The target is a bacterial protein of the ADP-ribosylglycohydrolase family, and the sequence used may cover just one domain.

Target sequence: MNDHKPQWTGIKDRITGALLGLAAGDRIGGPLQFALRLAESLLKHARYDRGDVFRRYLVWYREGAFDTGPVAERVLSLAHSGIPVDSAVLHVDRELEGKTAGCNPAHRAAPIAMALTIPDETVAETARQQASLTHHHPLAGDAAAAVAVLCRTLIRGHSWETALDRAGDGRMPAIRTALDPADYGTLVPSGFAPETLRAATHFVNRATCFEDALAASLRFAGGANYAPVLVGTIGGARWGARQIPASELGHCLDRNRVERVAKAFCLSPFS

The site combines a helical stretch, including Pro70, Glu73, Arg74 and Leu96, with loops carrying Arg27, Ile28, Gly64 to Asp67, Gly223 to Tyr226, Leu253 and Asp254. A 70-residue minibinder meets it with two helices.

Starting binder: MDFFQEDAPDYAKRYAKRIVKRYAKRPDSEDREIALKSFESSHKEYYDEKTLKELIELFKKGIKKFIKKK

Predicted complex (target, then binder):
């Protein structure tokens, strides 16, 4: 990869922006911890390795994982006791009577968009596959697919409007509606994946810069650590790392690890 | 959701301890208040009102203990 080519400079900036933006939006840290482990697995294997990603999550769980969310926590608890991951995921979905359409898989999906060795046409499916490590409900995976395609399209340098169009193509109706900037429905600061994505799309769509998008989403969310994570991720992909003020990362305890991982995607032949 | 309810007090204690430990190196009380609100938001659908209130109080006590040590 040649650093002085103009298109590589912009692509590297938006790759870095997606991860730094995720870190900026994630005020608690659980989403970032999932994303870092997915990212590090992708860097090690140059492909999505379902077993390695889950192993990294399970190691983190055993080390005292925090902010995992109740769905992922319960899956990891069952897997820790020896239950295979697919069985654990189905068990948790049954325990919760199908209420597993949470936004956590979308929160952690950005590394799939950052890993350019994953072909554009397989980004959506890869995002759905990683979602199934913790969440059975198809809306959780489809929201993750939308975020990954949205970020990949922005990383490639396409317009916001093109990114929305591609992110919606092939998605379930609730996800397509969440991506529609003309939808004036009420925003809810919840972790239900379509609502989280809808709020994030709204704030990124209305803003002219990263800082304004994130600040508005934080005022909207209060303590609900859902929409701001996606606003930071998508906004970072949209505006790039150079447009993320350093002050937006002041809360991030893992800043050095985030910067190392982002740099690795930019230096690797598969980025 | 009987499983989540039966384990709730032990879960809340572990969760609060892990959050307090994570924020031990940060002086900003505003981030800790955001963590409290995030805990409430992410768990209110899985616990009845009484259990959630007890979990929130255990979490608050853990946060306050950390603040006093500063």
């Amino acid at each position: 990869m040649n650093d002085h080519k103009p298109q590589w400079t912009g692509i590297k900036d938006r790759i870095t922006g997606a991860l730094l933006g995720l870190a900026a939006g994630d005020r608690i840290g659980g989403p970032l911890q999932f994303a870092l482990r997915l990212a590090e697995s992708l860097l090690k294997h140059a492909r999505y390795d379902r077993g390695d990603v889950f192993r990294r999550y399970l190691v983190w769980y055993r080390e005292g994982a925090f902010d995992t969310g109740p769905v992922a926590e319960r899956v990891l608890s069952l897997a820790h006791s020896g239950i295979p991951v697919d069985s654990a995921v189905l068990h948790v979905d049954r325990e919760l009577e199908g209420k597993t359409a949470g936004c956590n898989p979308a929160h952690r999906a950005a590394p799939i968009a950052m890993a350019l060795t994953i072909p554009d046409e397989t980004v959506a499916e890869t995002a759905r596959q990683q979602a199934s490590l913790t969440h059975h409900h198809p809306l959780a995976g489809d929201a993750a697919a939308a975020v990954a395609v949205l970020c990949r399209t922005l990383i490639r340098g396409h317009s916001w409007e093109t990114a929305l169009d591609r992110a919606g193509d092939g998605r379930m109706p609730a996800i397509r509606t969440a991506l529609d900037p003309a939808d004036y429905g009420t925003l809810v600061p919840s972790g239900f994946a379509p609502e989280t994505l809808r709020a994030a799309t709204h704030f990124v769509n209305r803003a002219t810069c990263f800082e304004d998008a994130l600040a508005a989403s934080l005022r909207f969310a209060g303590g609900a650590n859902y929409a701001p994570v996606l606003v930071g991720t998508i906004g970072g992909a949209r505006w790039g790392a150079r447009q993320i003020p350093a002050s937006e990362l002041g809360h991030c305890l893992d800043r050095n690890r985030v910067e190392r991982v982002a740099k690795a995607f930019c230096l690797s032949p598969f980025s | 959701m009987d499983f989540f309810q039966e384990d709730a007090p032990d879960y809340a204690k572990r969760y609060a301890k892990r959050i307090v430990k994570r924020y031990a190196k940060r002086p900003d009380s505003e981030d800790r208040e955001i963590a409290l609100k995030s805990f409430e938001s992410s768990h209110k659908e899985y616990y009845d009102e009484k259990t959630l209130k007890e979990l929130i109080e255990l979490f608050k006590k853990g946060i306050k203990k950390f603040i006093k040590k500063k």

All structures and outcomes here are computed, with each model judged at its interface; nothing is measured. Every mutation is in the binder, and each design is built on and compared with the reference, the best design so far.

## Design 1

The starting binder receives p.Arg18Asn, p.Arg22Tyr and p.Ser42Asp. In helix 1, Arg18 lies along target Gly64 to Phe66 and pairs with Glu73, while Arg22 rests on target Phe66 and Leu253 and pairs with Asp254. Ser42, in helix 2, makes a backbone hydrogen bond to target Tyr226. Is affinity gained or lost?

It is predicted to be gained, and this becomes the reference. Asn18 hydrogen-bonds to the backbone of target Gly64 and Ala65. Tyr22 keeps the packing and hydrogen-bonds to target Asp254. Asp42 adds a hydrogen bond to target Tyr226, despite sitting near the like-charged Asp67. These bonds may outweigh the lost salt bridges, though no single mutation can be credited.

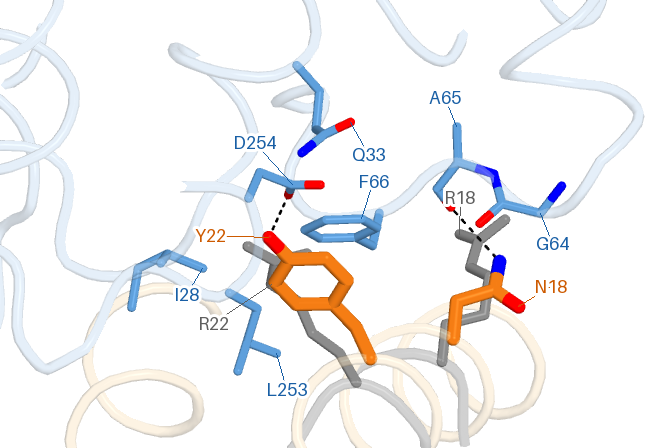
Binder p.Arg18Asn and p.Arg22Tyr near target Gly64, Phe66 and Asp254, with old side chains gray, new ones orange and target residues blue. Dashes in these pictures mark polar contacts in a single prediction; the discussion ignores those that don't recur across predictions.

## Design 2

Binder Ile19 touches target Phe66, while Ile34 and Ser38 in helix 2 touch target Ile28. Do p.Ile19Phe, p.Ile34Met and p.Ser38Met favor complex formation?

They strongly disfavor it in the prediction, so the reference stays. The model cannot place this binder reliably. Crowding is plausible, particularly where methionine replaces a small serine.

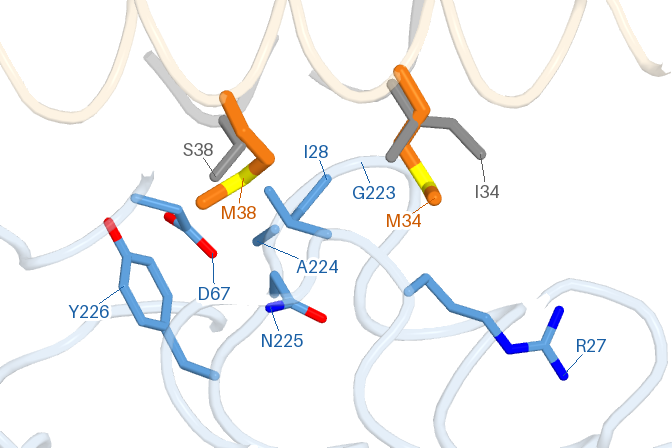
Binder p.Ile34Met and p.Ser38Met near target Arg27, Ile28 and Gly223.

## Design 3

Binder Arg14, in helix 1, forms a salt bridge with target Glu73. Tyr23 touches target Ile28 and hydrogen-bonds to the backbone there and at Arg27. With p.Arg14Ile and p.Tyr23Phe, does the binder hold on more tightly?

Seemingly not: its predicted grip loosens greatly, and both mutations are dropped. No dependable binding arrangement emerges. Isoleucine lacks the charge and phenylalanine the hydroxyl, so either lost polar group could matter.

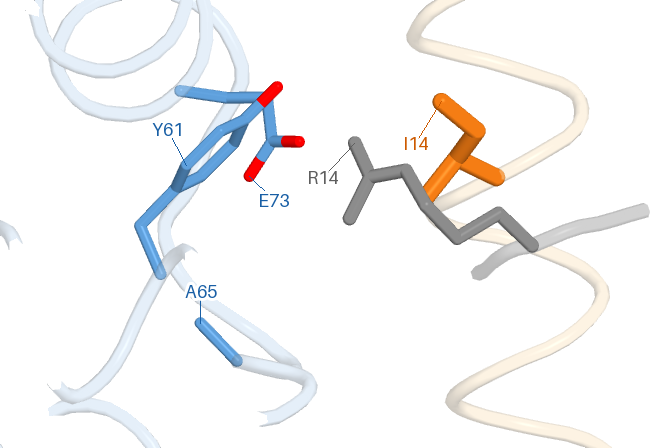
Binder p.Arg14Ile, overlaid on the reference pose, near target Tyr61, Ala65 and Glu73.

## Design 4

Binder Asn18 hydrogen-bonds to the backbone of target Gly64 and Ala65, and Lys37 in helix 2 lies against target Gly223. Do p.Asn18Gln and p.Lys37Thr enhance binding?

No, predicted binding is essentially unaltered, and the reference stands. Gln18 still touches target Gly64 without the hydrogen bonds, and Thr37 still meets Gly223. Neither those bonds nor the lysine's charge appears essential.

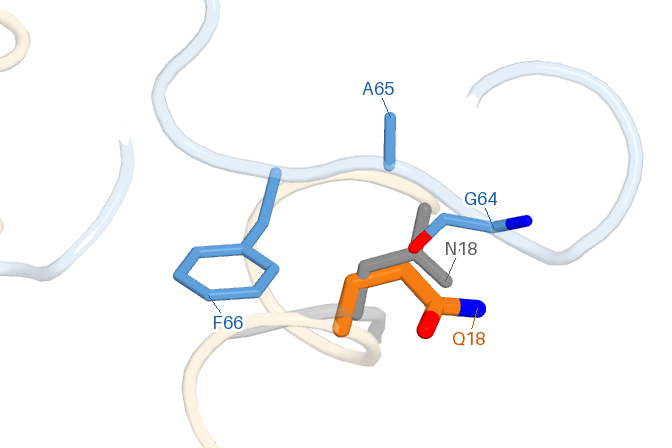
Binder p.Asn18Gln beside target Gly64, Ala65 and Phe66.

## Design 5

Binder Phe3 sits on target Leu96, Tyr22 engages target Phe66, Leu253 and Asp254, and the loop residue Arg26 contacts target His251 and Leu253. What do p.Phe3Tyr, p.Tyr22Arg and p.Arg26Lys do to affinity?

The prediction shows no real gain or loss, and none is kept. Tyr3 only grazes target Glu95, and Lys26 only brushes His251. Arg22 preserves the packing and restores the salt bridge to target Asp254, suggesting that arginine and tyrosine can do the same job here.

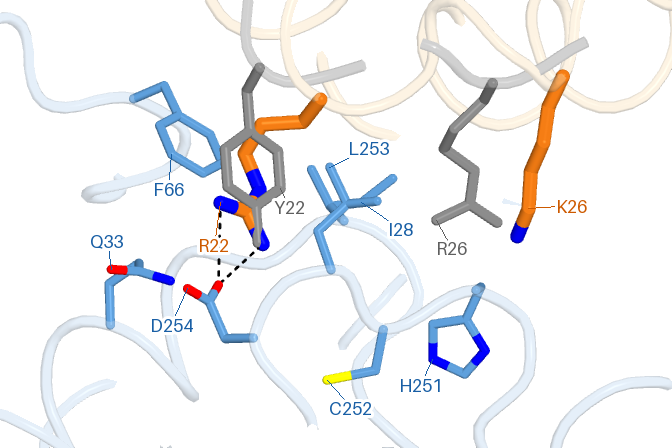
Binder p.Tyr22Arg and p.Arg26Lys near target Phe66, His251, Leu253 and Asp254.

## Design 6

Binder Tyr15 lies on target Phe66 and Asp67, and Ser41 hydrogen-bonds to target Tyr226. Tyr46, in helix 2, covers target Pro70 and Leu96 and bonds to the Lys99 backbone. Is the complex favored or disfavored by p.Tyr15Lys, p.Ser41Ala and p.Tyr46Pro?

It is heavily disfavored in the model, leaving the reference in place. The binder's position becomes uncertain. Losing two rings and the serine hydroxyl probably strips away too much contact, and proline may also distort the helix.

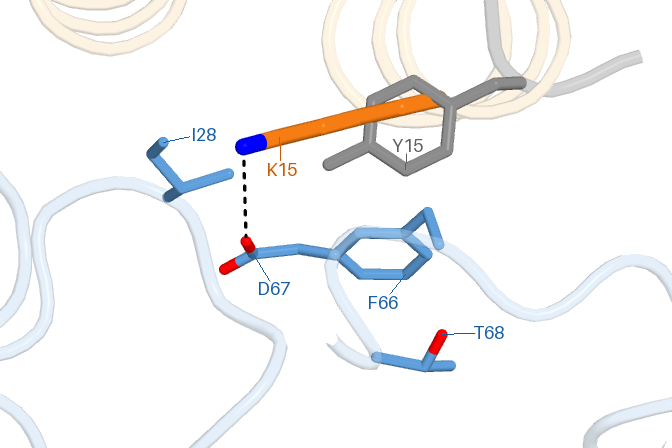
Binder p.Tyr15Lys near target Phe66, Asp67 and Thr68.

## Design 7

Binder Asp7 in helix 1 and Arg32 in helix 2 have no lasting target contacts, whereas Tyr46 meets target Pro70, Leu96 and Lys99. Do p.Asp7Phe, p.Arg32Ile and p.Tyr46Phe tighten the hold?

Seemingly yes, by a large predicted margin, and all three enter the reference. Phe7 lies across target Glu73, Arg74 and Ser77. Ile32 remains off the interface, and Phe46 keeps its packing while giving up the hydrogen bond. The new ring at 7 is the likeliest contributor, since long charged side chains offer nonpolar stems to rest on, but its effect is not isolated.

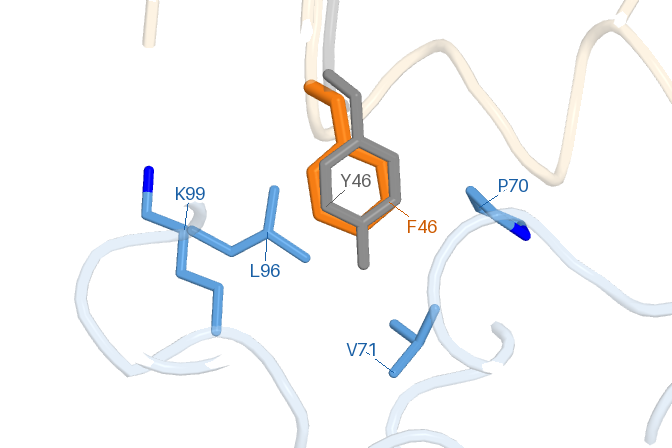
Binder p.Tyr46Phe near target Pro70, Leu96 and Lys99.

## Design 8

In helix 1, binder Phe4 touches target Pro70, Arg74 and Leu96, and Phe7 touches target Glu73, Arg74 and Ser77. Is binding enhanced by p.Phe4Met and p.Phe7Leu?

No, predicted binding is sharply reduced, and the reference keeps both rings. Met4 loses target Pro70, and Leu7 reaches only Arg74. Both replacements are hydrophobic, so broad aromatic shape probably matters in at least one position.

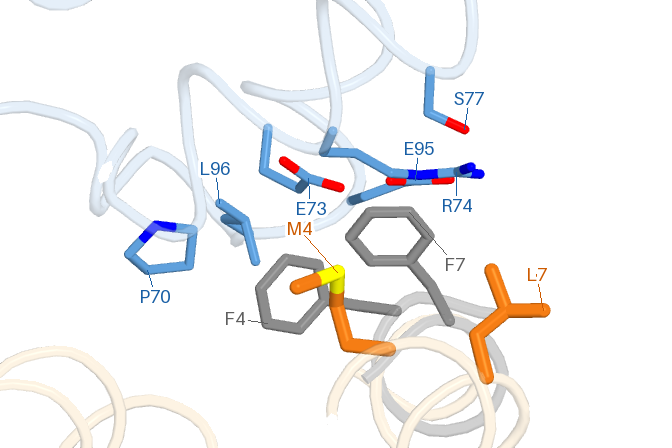
Binder p.Phe4Met and p.Phe7Leu near target Pro70, Glu73, Arg74 and Leu96.

## Design 9

Binder Phe4 rests on target Pro70, Arg74 and Leu96. Ile19 and Tyr22 share target Phe66, with Tyr22 also reaching Leu253 and Asp254. Does affinity rise or fall with p.Phe4Leu, p.Ile19Gln and p.Tyr22Glu?

It is predicted to fall steeply, so all are discarded. With no trustworthy model of the complex, the cause is open. Polar residues may cover target Phe66 poorly, and Glu22 could repel target Asp254.

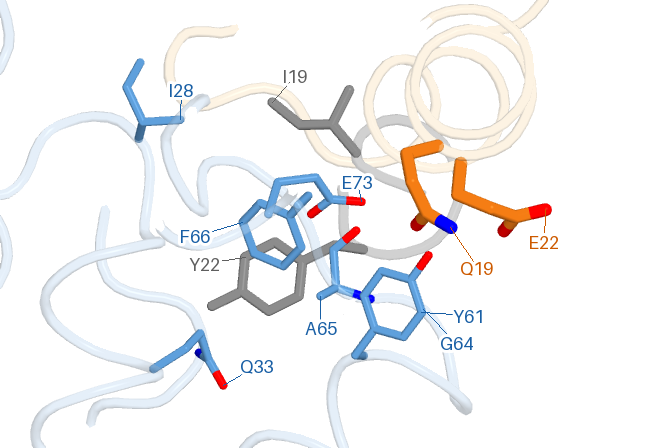
Binder p.Ile19Gln and p.Tyr22Glu, overlaid on the reference pose, near target Ile28, Ala65 and Phe66.

## Design 10

Binder Phe3 contacts target Arg74 and Glu95. In helix 2, Ala35 touches target Ile28, and Phe46 covers Pro70 and Leu96. How does complex formation respond to p.Phe3Arg, p.Ala35Ile and p.Phe46Arg?

It is predicted to be strongly disfavored, and the reference is unchanged. The binder finds no convincing placement. Arg3 could repel target Arg74, Arg46 brings charge to a nonpolar patch, and Ile35 may be too bulky.

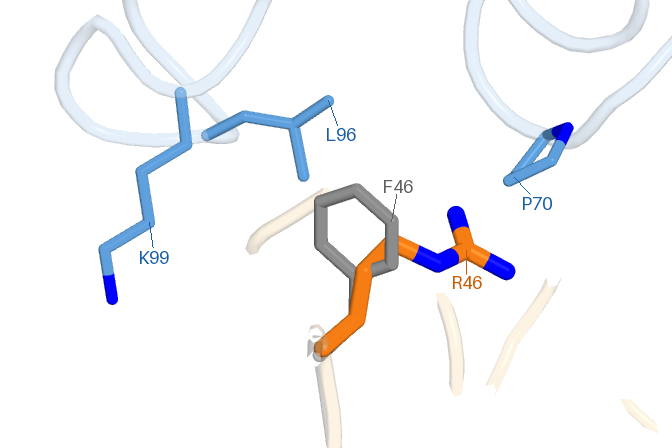
Binder p.Phe46Arg, overlaid on the reference pose, near target Pro70, Leu96 and Lys99.

## Design 11

Binder Met1, at the chain's tip, touches target Leu96. Tyr22 lies on target Phe66 and Leu253 and hydrogen-bonds to Asp254. Is the grip firmer with p.Met1Ile and p.Tyr22Phe?

Seemingly not: the modelled grip is much looser, and neither is retained. Ile1 trades its packing for a backbone hydrogen bond with target Glu95. Phe22 packs as before but cannot bond to target Asp254. Since tyrosine and arginine both engage that carboxylate, the missing hydroxyl is a reasonable suspect, though Ile1 may contribute.

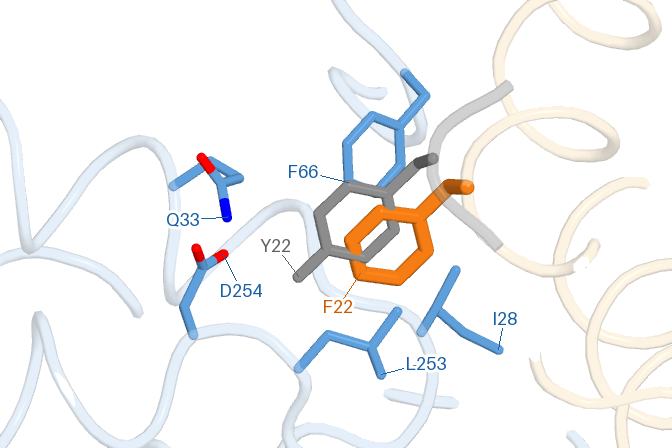
Binder p.Tyr22Phe near target Phe66, Leu253 and Asp254.

## Design 12

Binder Phe4 and Phe7 both rest on target Arg74 and its surroundings, while Tyr22 spans target Phe66, Leu253 and Asp254. Do p.Phe4Lys, p.Phe7Ser and p.Tyr22Trp improve binding?

No, they greatly reduce it in the prediction, and the reference remains. Lys4 scarcely reaches target Arg74, Ser7 makes no lasting contact, and Trp22 packs without bonding to target Asp254. Lost aromatic cover and the missing hydrogen bond could both be responsible.

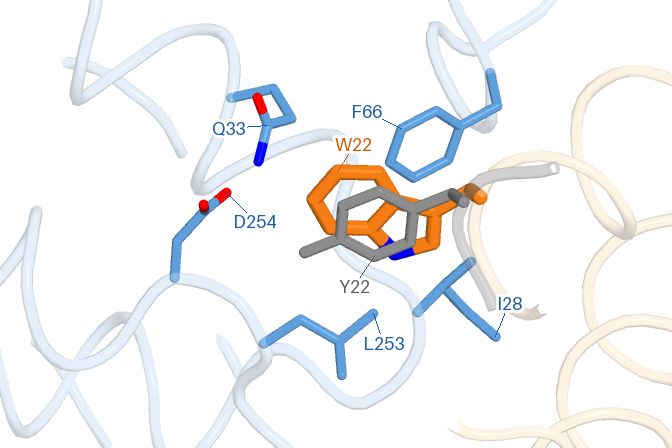
Binder p.Tyr22Trp near target Phe66, Leu253 and Asp254.

## Design 13

Binder Tyr11 in helix 1 leans on target Glu73, Arg26 bonds to the backbone of target His251, and His43 in helix 2 touches target Pro70. Is affinity gained or lost through p.Tyr11Leu, p.Arg26Gln and p.His43Val?

Much is predicted to be lost, so the mutations are set aside. The model gives no reliable orientation. All three side chains shrink and may fall short of their partners, though Design 5 suggests that position 26 can spare some contact.

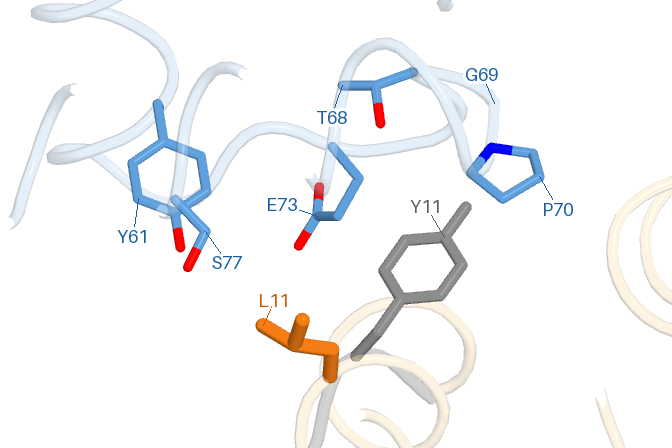
Binder p.Tyr11Leu near target Thr68, Gly69, Pro70 and Glu73.

## Design 14

In helix 2, binder Ile34 touches target Arg27 and Ile28, while Glu45 has no lasting partner. Do p.Ile34Phe and p.Glu45Pro favor the complex?

They do in the prediction, and both are carried forward. Phe34 keeps the old contacts and extends to target Gly223 and Asn225, while Pro45 just skims target Lys99. The ring bridging two target loops is the likelier explanation, though the mutations are not tested separately. Meanwhile, binder Phe3 gains target Leu96 as Phe4 loses Arg74 and Leu96.

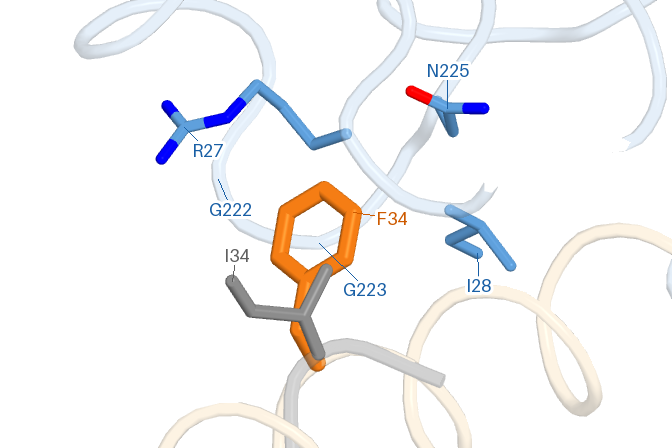
Binder p.Ile34Phe near target Arg27, Ile28, Gly223 and Asn225.

## What the predictions favor

Design 14 is the best overall, with a confidently modelled interface and predicted binding far better than the start. It combines the mutations of Designs 1, 7 and 14.

Final binder: MDFFQEFAPDYAKRYAKNIVKYYAKRPDSEDIEFALKSFESDHKPFYDEKTLKELIELFKKGIKKFIKKK

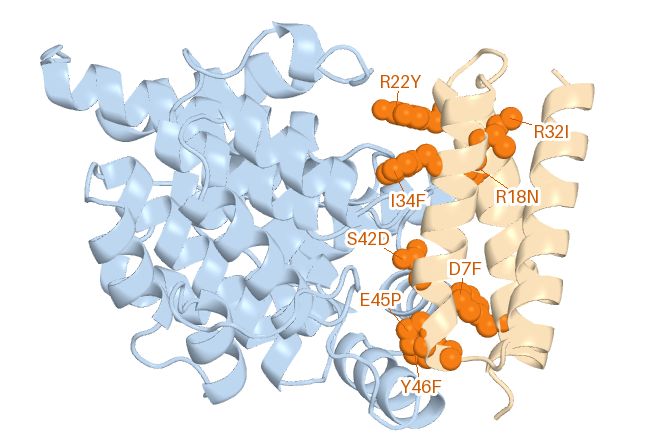
The final complex, with the target pale blue, the binder pale orange and side chains that differ from the start as orange spheres.

Over the target's Pro70, Glu73, Arg74 and Leu96, the predictions favor aromatic rings at binder positions 3, 7 and 46. Phenylalanine at 4 is also worth retaining, although its contacts fade in the final model. Another ring at 34 suits the loops bearing target Arg27 and Gly223.

Binder Tyr15, Ile19 and Tyr22 cover target Phe66, and position 22 appears to need a side chain that also bonds to target Asp254, as tyrosine and arginine do. Binder Tyr11 and Arg14 engage target Glu73, while Ser41 and Asp42 hold target Tyr226. Positions 18 and 37 seem more forgiving.

Because mutations come in groups, the cautions are inferences. The predictions argue against replacing interface rings with small or aliphatic side chains, placing charge on the Pro70 and Leu96 patch, enlarging binder residues 35 and 38, and leaving target Asp254 without a partner.